# Fitting a nanobody to a DUF1878 family protein

The starting design is a 120-residue nanobody (VHH) that lies against a largely helical surface of its target, a DUF1878 family protein from Bacillaceae.

Target sequence: MTMNERLLEILFREVVASLAPEKRKVYEFIVNLEDELASKSQTPEEFLGLLKNHSPHQKAANEFNLTFGKTLMLMHEIEDEITTKLELRSSKIKWIDCTEHIKINQEYNKIYLLLS

Starting nanobody: QVQLQESGGGLVQPGGSLRLSCAASGFVPVRYMDNWVRQAPEKGLEWVSAISDNGKNIYYKDSVKGRFTVSRDNAKNTLYLQMNSLKPEDAAQYYCAKSKFSSFGKLDYRGQGTQVTVSS

Predicted structure:
Amino acid sequence: MTMNERLLEILFREVVASLAPEKRKVYEFIVNLEDELASKSQTPEEFLGLLKNHSPHQKAANEFNLTFGKTLMLMHEIEDEITTKLELRSSKIKWIDCTEHIKINQEYNKIYLLLS
Amino acid sequence: QVQLQESGGGLVQPGGSLRLSCAASGFVPVRYMDNWVRQAPEKGLEWVSAISDNGKNIYYKDSVKGRFTVSRDNAKNTLYLQMNSLKPEDAAQYYCAKSKFSSFGKLDYRGQGTQVTVSS
């Protein structure tokens, strides 16, 4: 795994942790269920079948006392928030890499900490 | 807007190998799976392989299992399909595509494709 890939993983974990607690609980509930069902599947058809039978968004709606429709909207909002935050932070990483190629400076980690 | 560009197709003999690439431009939303799909002449779109955004969930159509390997390079935002032991039935236009976990099977983004031809 390259340093850039490791930094992206760290940034993803930080972005998820930065969500409001209510949003993070919903996100993690749905994602954990989706990932579990994906791990039990060997084909797209099997995965789709498990999604229909176990309905992670319906289960989240029941768990958090929301309607199914509101749960879908909330998850979309959460995914957009994560995507936006991750896009911003990842563009800063690309700037650091370009700087290092043009100007040989400090250790990569020191440059990252100063700019992030 | 995410845009997808496939490359690496070509003409190969039966038993040969090719490596397809799919470069994504723009930032890909979270909770998307990457897919390889293909279309042979006079046939519908056929799913080939998929890989989750974290790389932990990997799927293959039975007929390509053991011969094809899907992988990702997240730093380059690039999806790969290593195709070994190619057969005439693998000849098709190959597309990379992205689908949400929650609606797996619906392709929200798809590239223009790259042609794979297998001839003796």
């Amino acid at each position: 795994m390259t340093m850039n890939e490791r930094l992206l993983e760290i940034l993803f974990r930080e972005v998820v942790a930065s969500l409001a607690p209510e949003k993070r609980k919903v996100y993690e509930f749905i994602v954990n269920l989706e990932d579990e069902l994906a791990s039990k599947s060997q084909t797209p058809e099997e995965f789709l079948g498990l999604l229909k039978n176990h309905s992670p968004h319906q289960k989240a709606a029941n768990e958090f006392n929301l309607t199914f429709g509101k749960t879908l909207m909330l998850m979309h909002e959460i995914e957009d928030e994560i995507t936006t935050k991750l896009e911003l932070r990842s563009s800063k990483i690309k700037w650091i890499d370009c700087t290092e190629h043009i100007k040989i400076n400090q250790e990569y980690n020191k440059i990252y900490l100063l700019l992030s | 807007q995410v845009q997808l560009q496939e490359s690496g197709g070509g003409l190969v003999q039966p038993g040969g190998s090719l490596r397809l690439s799919c470069a994504a431009s723009g930032f890909v939303p979270v909770r998307y799976m990457d897919n390889w799909v293909r279309q042979a002449p006079e046939k519908g779109l056929e799913w080939v392989s998929a890989i989750s955004d974290n790389g932990k969930n990997i799927y293959y159509k039975d007929s390509v299992k053991g011969r094809f390997t899907v992988s990702r390079d997240n730093a380059k935002n690039t999806l790969y399909l290593q195709m070994n032991s190619l057969k005439p039935e693998d000849a098709a236009q190959y597309y990379c595509a992205k689908s949400k976990f929650s609606s797996f099977g619906k392709l929200d983004y798809r590239g223009q494709g790259t042609q794979v031809t297998v001839s003796s």

Residues are numbered sequentially along each chain, without an antibody numbering scheme. Nothing here is measured in a laboratory: every structure and every outcome is a computed prediction.

All three binding loops reach the target. In CDR1, F27 and V30 rest along target residues E79 to E87, and R31 forms salt bridges with target E34 and D35. In CDR2, N57 and Y59 meet target A38. In CDR3, K100 pairs with target E79, while F101 and F104 join M33 of CDR1 around target F47. The framework also takes part, placing W47 on target P44 and A75 on target N4 and E5.

Each candidate is made from the working design, the best sequence so far, and is judged against it.

## CDR1 and CDR3 against the target helices

The first candidate is P29->N, in CDR1. Against the target, this form is predicted to perform far worse than the starting design. The proline only grazes target T83, yet the asparagine variant cannot be placed reliably on the target. Direct contacts do not explain the loss; the rigid proline ring may help hold the loop in shape.

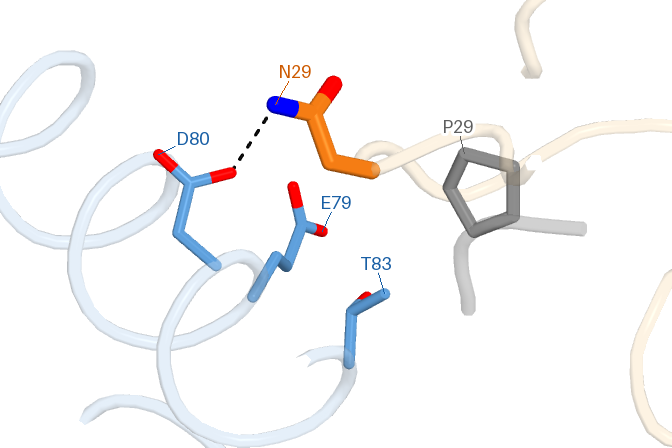
P29->N near target E79, D80 and T83, with the old side chain in gray, the new one in orange and target residues in blue. Only one of the repeated predictions is pictured each time, with dashes for its possible hydrogen bonds; the discussion ignores those that don't recur across predictions.

The model suggests that R31->I + G105->F leaves affinity far lower than before. Binder R31 lies against target Y27, V31 and E79 and pairs with target E34 and D35, whereas G105 in CDR3 has no consistent partner. The variant has no dependable binding position. Isoleucine cannot form the salt bridges, and phenylalanine may crowd CDR3, but the two effects cannot be separated here.

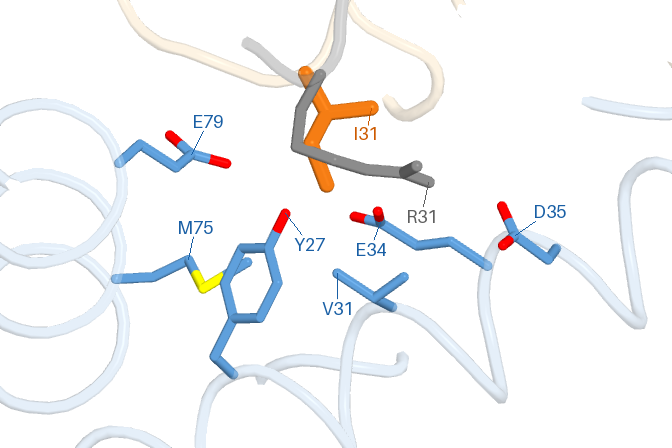
R31->I, overlaid on the earlier design's pose, among target Y27, V31, E34, D35 and E79.

With F104->S, the modelled complex seems much more loosely bound. This CDR3 phenylalanine covers target P44 and F47, and with serine the nanobody finds no convincing fit. A small polar side chain is probably a poor cover for such a nonpolar patch.

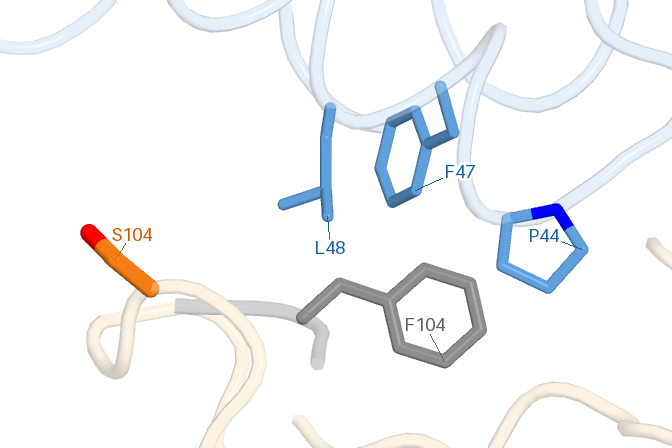
F104->S, overlaid on the earlier design's pose, beside target P44, F47 and L48.

In silico, R31->K should sharply lower affinity for the target. Lysine keeps the positive charge that faces target E34 and D35, but no reliable complex emerges. Charge alone therefore appears insufficient. Arginine reaches farther, and its flat guanidinium group can share hydrogen bonds between neighbouring carboxylates more readily than lysine's amine.

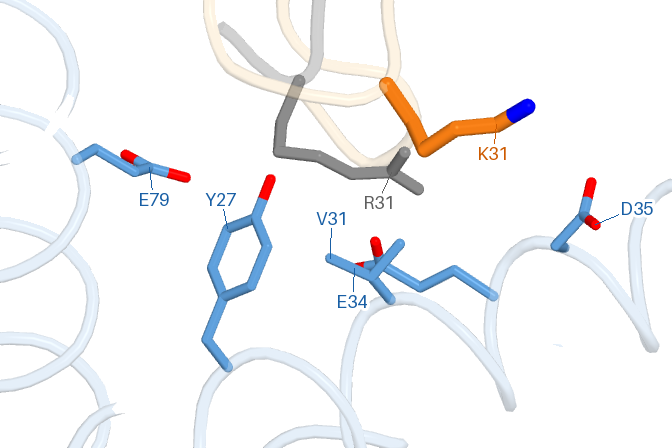
R31->K with target Y27, V31, E34, D35 and E79.

For F101->P, predicted binding goes down steeply. The CDR3 phenylalanine leans on target E34 and F47, while the proline variant's placement is uncertain. Proline has a much shorter reach and restricts the backbone, and either could matter here. The starting sequence remains the working design.

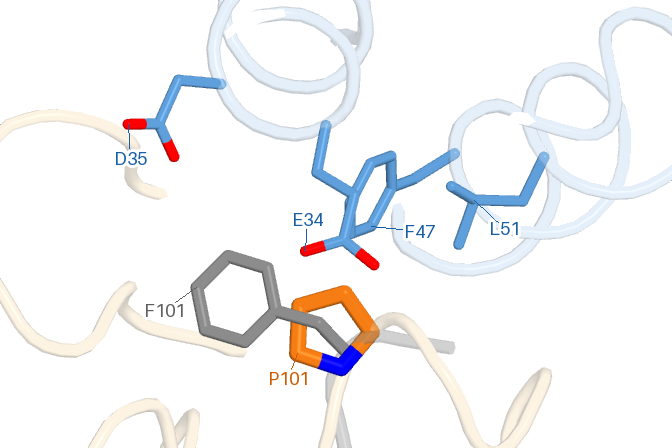
F101->P near target E34, D35, F47 and L51.

As a variant of the working design, V30->P + F101->M is predicted to be a stronger binder. Binder V30 touches target E79 and I82 and makes a backbone hydrogen bond with target T83; proline instead settles against target F12 and L86. Binder M101 keeps the contact with target F47 but gives up the one with E34.

The neighbours adjust too. Binder N57 gains a hydrogen bond to the backbone of target A38, and binder Y59 reaches target P44 and F47. Binder R31 loses touch with target Y27, and binder D73 is no longer close to the like charge of target E5. The gain may reflect this broader resettling, and this candidate alone cannot assign it to either mutation. Both enter the working design.

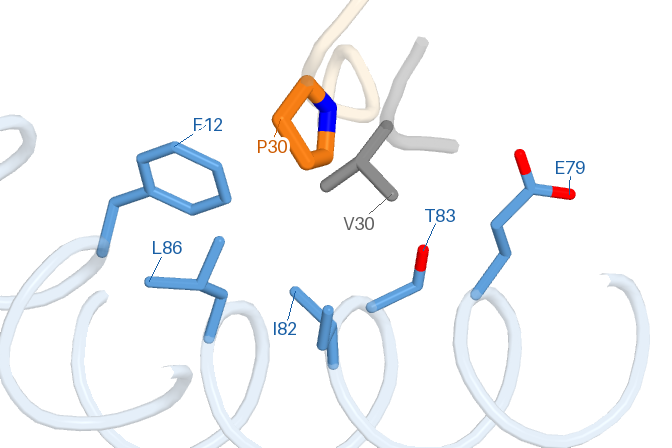
V30->P among target F12, E79, I82, T83 and L86.

## Along CDR1

Against the target, the F27->M form is expected to perform far worse than the working design. Phenylalanine spans target T83, L86 and E87, whereas methionine retains only E87. Although binder P30 picks up target I82, hydrogen bonds are lost from binder N57 to target A38 and from binder N74 to target E5. A broad, rigid ring may steady this edge of the interface better than a flexible chain.

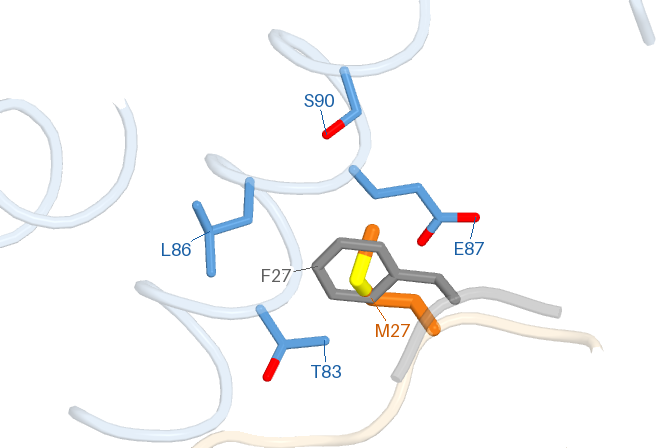
F27->M beside target T83, L86, E87 and S90.

Modelling suggests that P30->G + Y32->S leaves affinity much lower than before. Binder P30 sits on target F12 and L86, binder Y32 has no lasting target contact, and the variant lacks a trustworthy bound arrangement. Glycine removes nonpolar surface and frees the backbone, while serine may remove support within the loop. Either or both could be responsible.

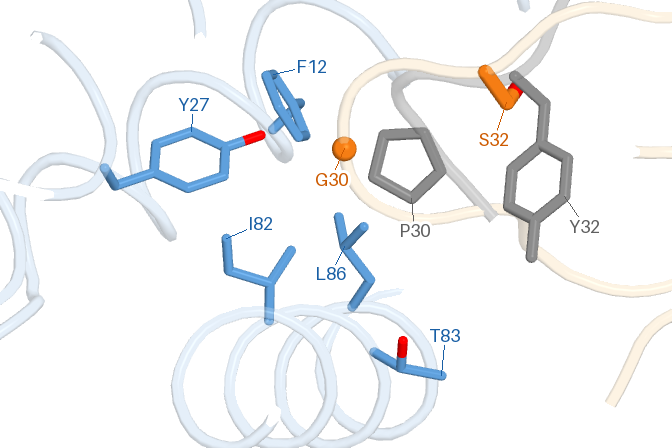
P30->G + Y32->S with target F12, Y27, I82, T83 and L86.

With R31->K, now made alongside P30 and M101, the predicted complex seems far more loosely bound. Arginine in this background touches target V31 and still bridges to target E34 and D35, and lysine again yields no settled placement. The same result in two backgrounds strengthens the inference that arginine's shape matters as well as its charge.

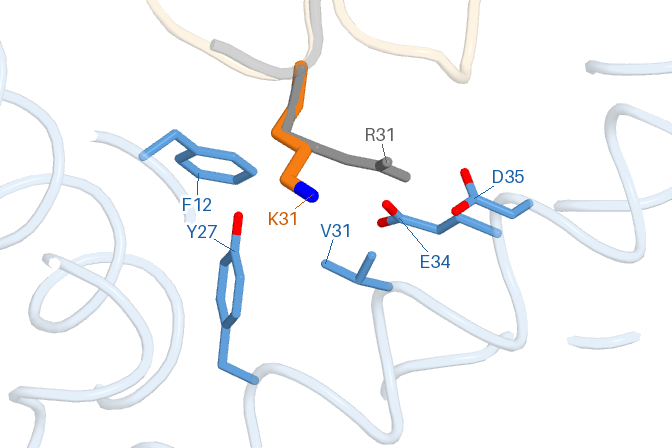
R31->K, overlaid on the earlier design's pose, near target F12, Y27, V31, E34 and D35.

## Around target P44 and F47

In silico, A50->D should greatly lower affinity. This CDR2 alanine just brushes target P44, and the aspartate variant cannot be positioned with confidence. So light a contact explains little by itself. A likely cost is forcing a carboxylate into a tight, nonpolar space, where it would shed water without gaining a partner.

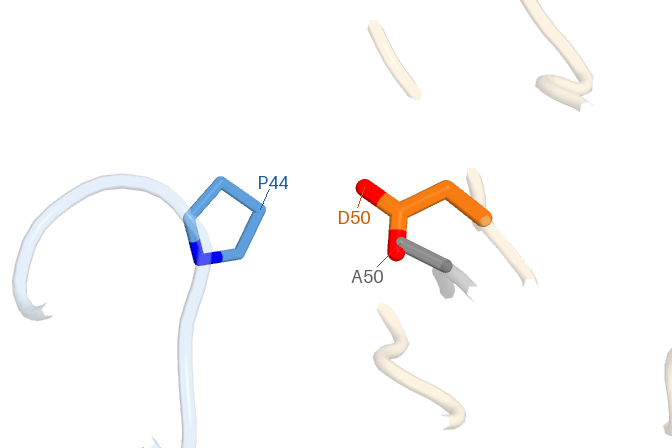
A50->D next to target P44.

For F104->P, predicted binding goes up. In the working design, phenylalanine contacts target P44, F47 and L48; proline lies farther along that helix, on F47, L48 and L51. Binder W47 gains target T43, while binder N57 loses its hydrogen bond to target A38 and binder Y59 leaves target F47.

Set beside the earlier serine, this suggests that position 104 needs nonpolar surface but not necessarily an aromatic ring. Proline may also stiffen CDR3 in a useful shape. P104 is carried forward with P30 and M101.

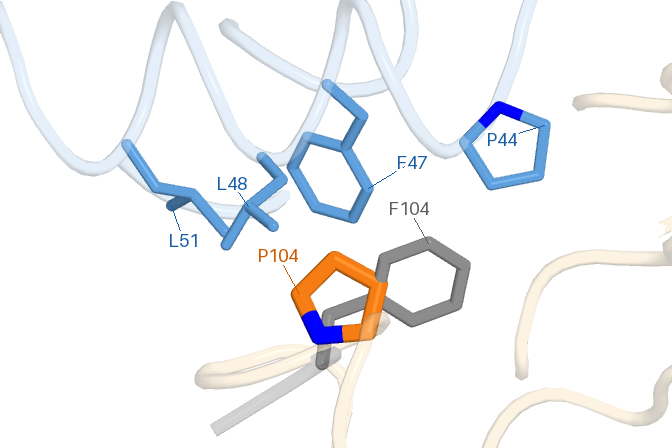
F104->P against target P44, F47, L48 and L51.

## The middle of CDR1

As a variant of the working design, R31->Y is computed to be a much weaker binder. Arginine rests on target V31 and pairs with target E34 and D35, whereas tyrosine gives no well-defined complex. Tyrosine offers bulk and a hydroxyl group but no positive charge, which probably leaves the acidic pair poorly satisfied.

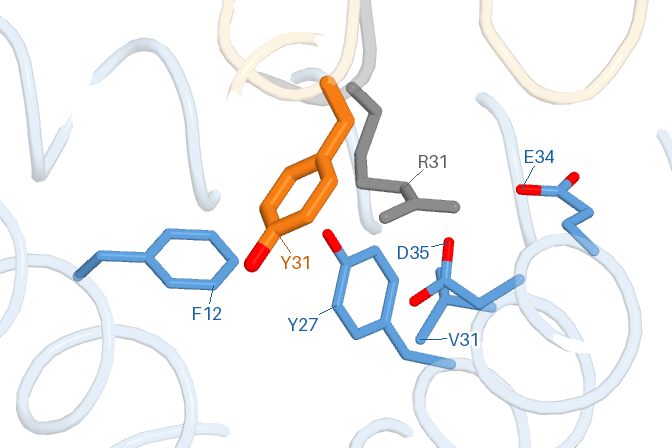
R31->Y, overlaid on the earlier design's pose, with target F12, Y27, V31, E34 and D35.

Against the target, the P30->I form is predicted to perform better than the working design. Position 30 moves from target F12 and L86 back to E79 and I82, the partners of the original valine. Binder R31 gains target E79 and binder A75 gains target N4, although binder F27 loses target L86.

The branched hydrocarbon plausibly fits well against target I82 and the nonpolar stem of E79, so proline's rigidity seems dispensable here. The working design now carries I30, M101 and P104.

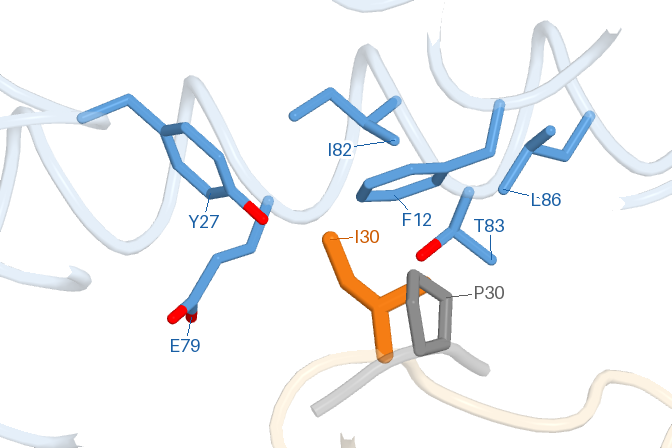
P30->I among target F12, E79, I82, T83 and L86.

## The target surface from E34 to Q42

The model suggests that N57->Y leaves affinity far lower than before. The CDR2 asparagine lies against target A38 and S39. Tyrosine keeps both, touches target D35 and hydrogen-bonds to its backbone, and binder K100 gains a salt bridge with target E79. These contacts do not explain the decline, and they show that added interactions need not improve a design.

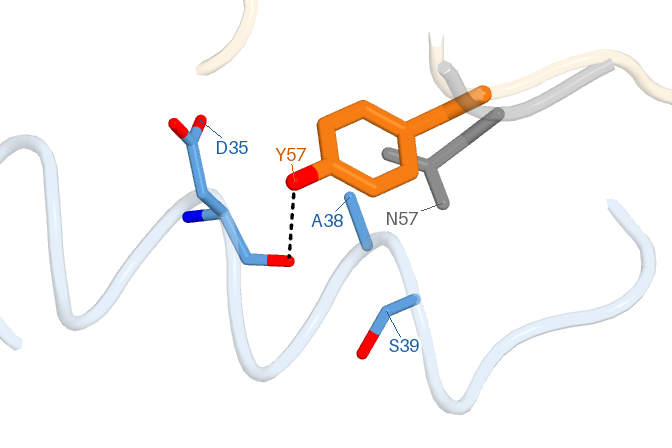
N57->Y beside target D35, A38 and S39.

With M101->F, which restores the original CDR3 residue, the modelled complex seems more loosely bound. Methionine contacts target F47; phenylalanine also presses on target E34 and A38, and binder N57 loses target S39. The flexible chain may fit this space with less crowding than the ring. Because only position 101 changes, this candidate supports methionine in its own right, at least in this background.

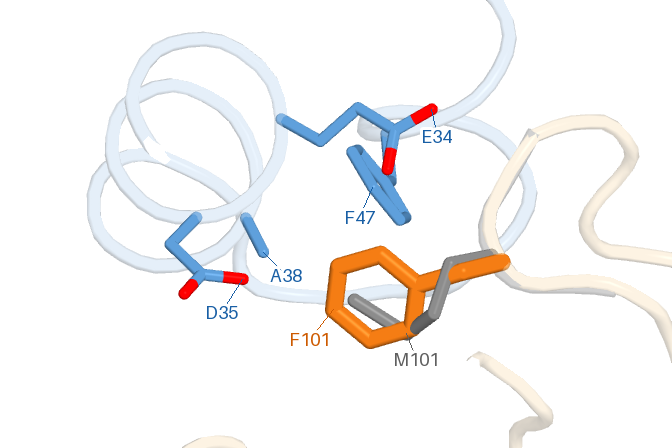
M101->F with target E34, D35, A38 and F47.

In silico, R31->H should lower affinity by a wide margin. Histidine stays against target V31 and hydrogen-bonds to target E34, but arginine's salt bridges to E34 and D35 are gone, as is its packing against target Y27 and E79. Being shorter and mostly uncharged at neutral pH, histidine appears able to do only part of arginine's job.

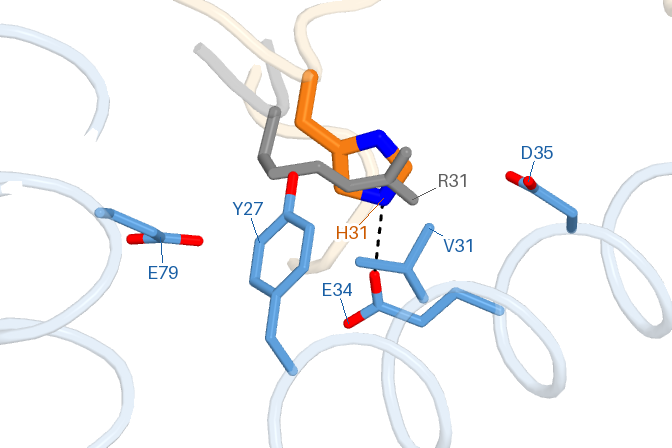
R31->H among target Y27, V31, E34, D35 and E79.

For N57->R, predicted binding stays about where it was. Arginine keeps target A38, gives up S39, and forms hydrogen bonds with target Q42 and the backbone of target S41. Binder Y59 also gains a hydrogen bond to target S41. The new bonds may only repay the cost of ordering a long side chain and displacing water. The mutation is not carried forward.

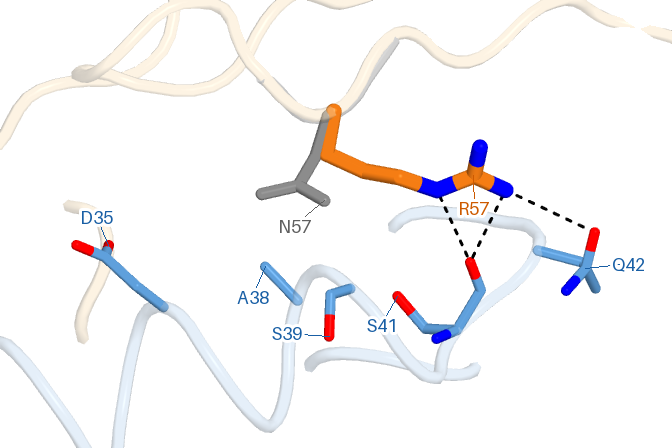
N57->R near target D35, A38, S39, S41 and Q42.

## The whole interface

The best design overall carries V30->I + F101->M + F104->P. It is predicted to bind far better than the starting design, and its interface is modelled with confidence.

Final nanobody: QVQLQESGGGLVQPGGSLRLSCAASGFVPIRYMDNWVRQAPEKGLEWVSAISDNGKNIYYKDSVKGRFTVSRDNAKNTLYLQMNSLKPEDAAQYYCAKSKMSSPGKLDYRGQGTQVTVSS

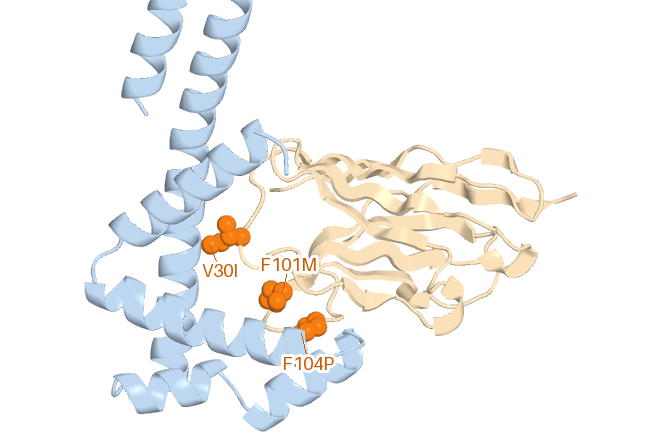
The whole final complex, with the target in pale blue, the binder in pale orange and the side chains that differ from the start as orange spheres.

The predictions favor arginine at binder position 31, facing target E34 and D35; lysine, tyrosine and histidine are all poor substitutes. Around it in CDR1, they favor phenylalanine at 27 against target E87, proline at 29, and branched, nonpolar isoleucine at 30 against target E79 and I82.

At the target's hydrophobic patch of P44, F47, L48 and L51, they favor flexible methionine at binder position 101 and compact proline at 104, alongside the unchanged binder M33 and W47. Proline's value depends on its site, since it fares badly at 101. Serine at 104 and aspartate at nearby binder position 50 are also choices to avoid.

In CDR2, binder N54 and Y59 hydrogen-bond to target D35 and the backbone of target A38, respectively, though neither is tested by mutation. Binder position 57 accepts polar asparagine or arginine but disfavors tyrosine. Overall, the predictions favor a binder that meets the acidic pair with arginine and covers the nonpolar surfaces with side chains that fit closely, even where a larger residue would touch more of the target.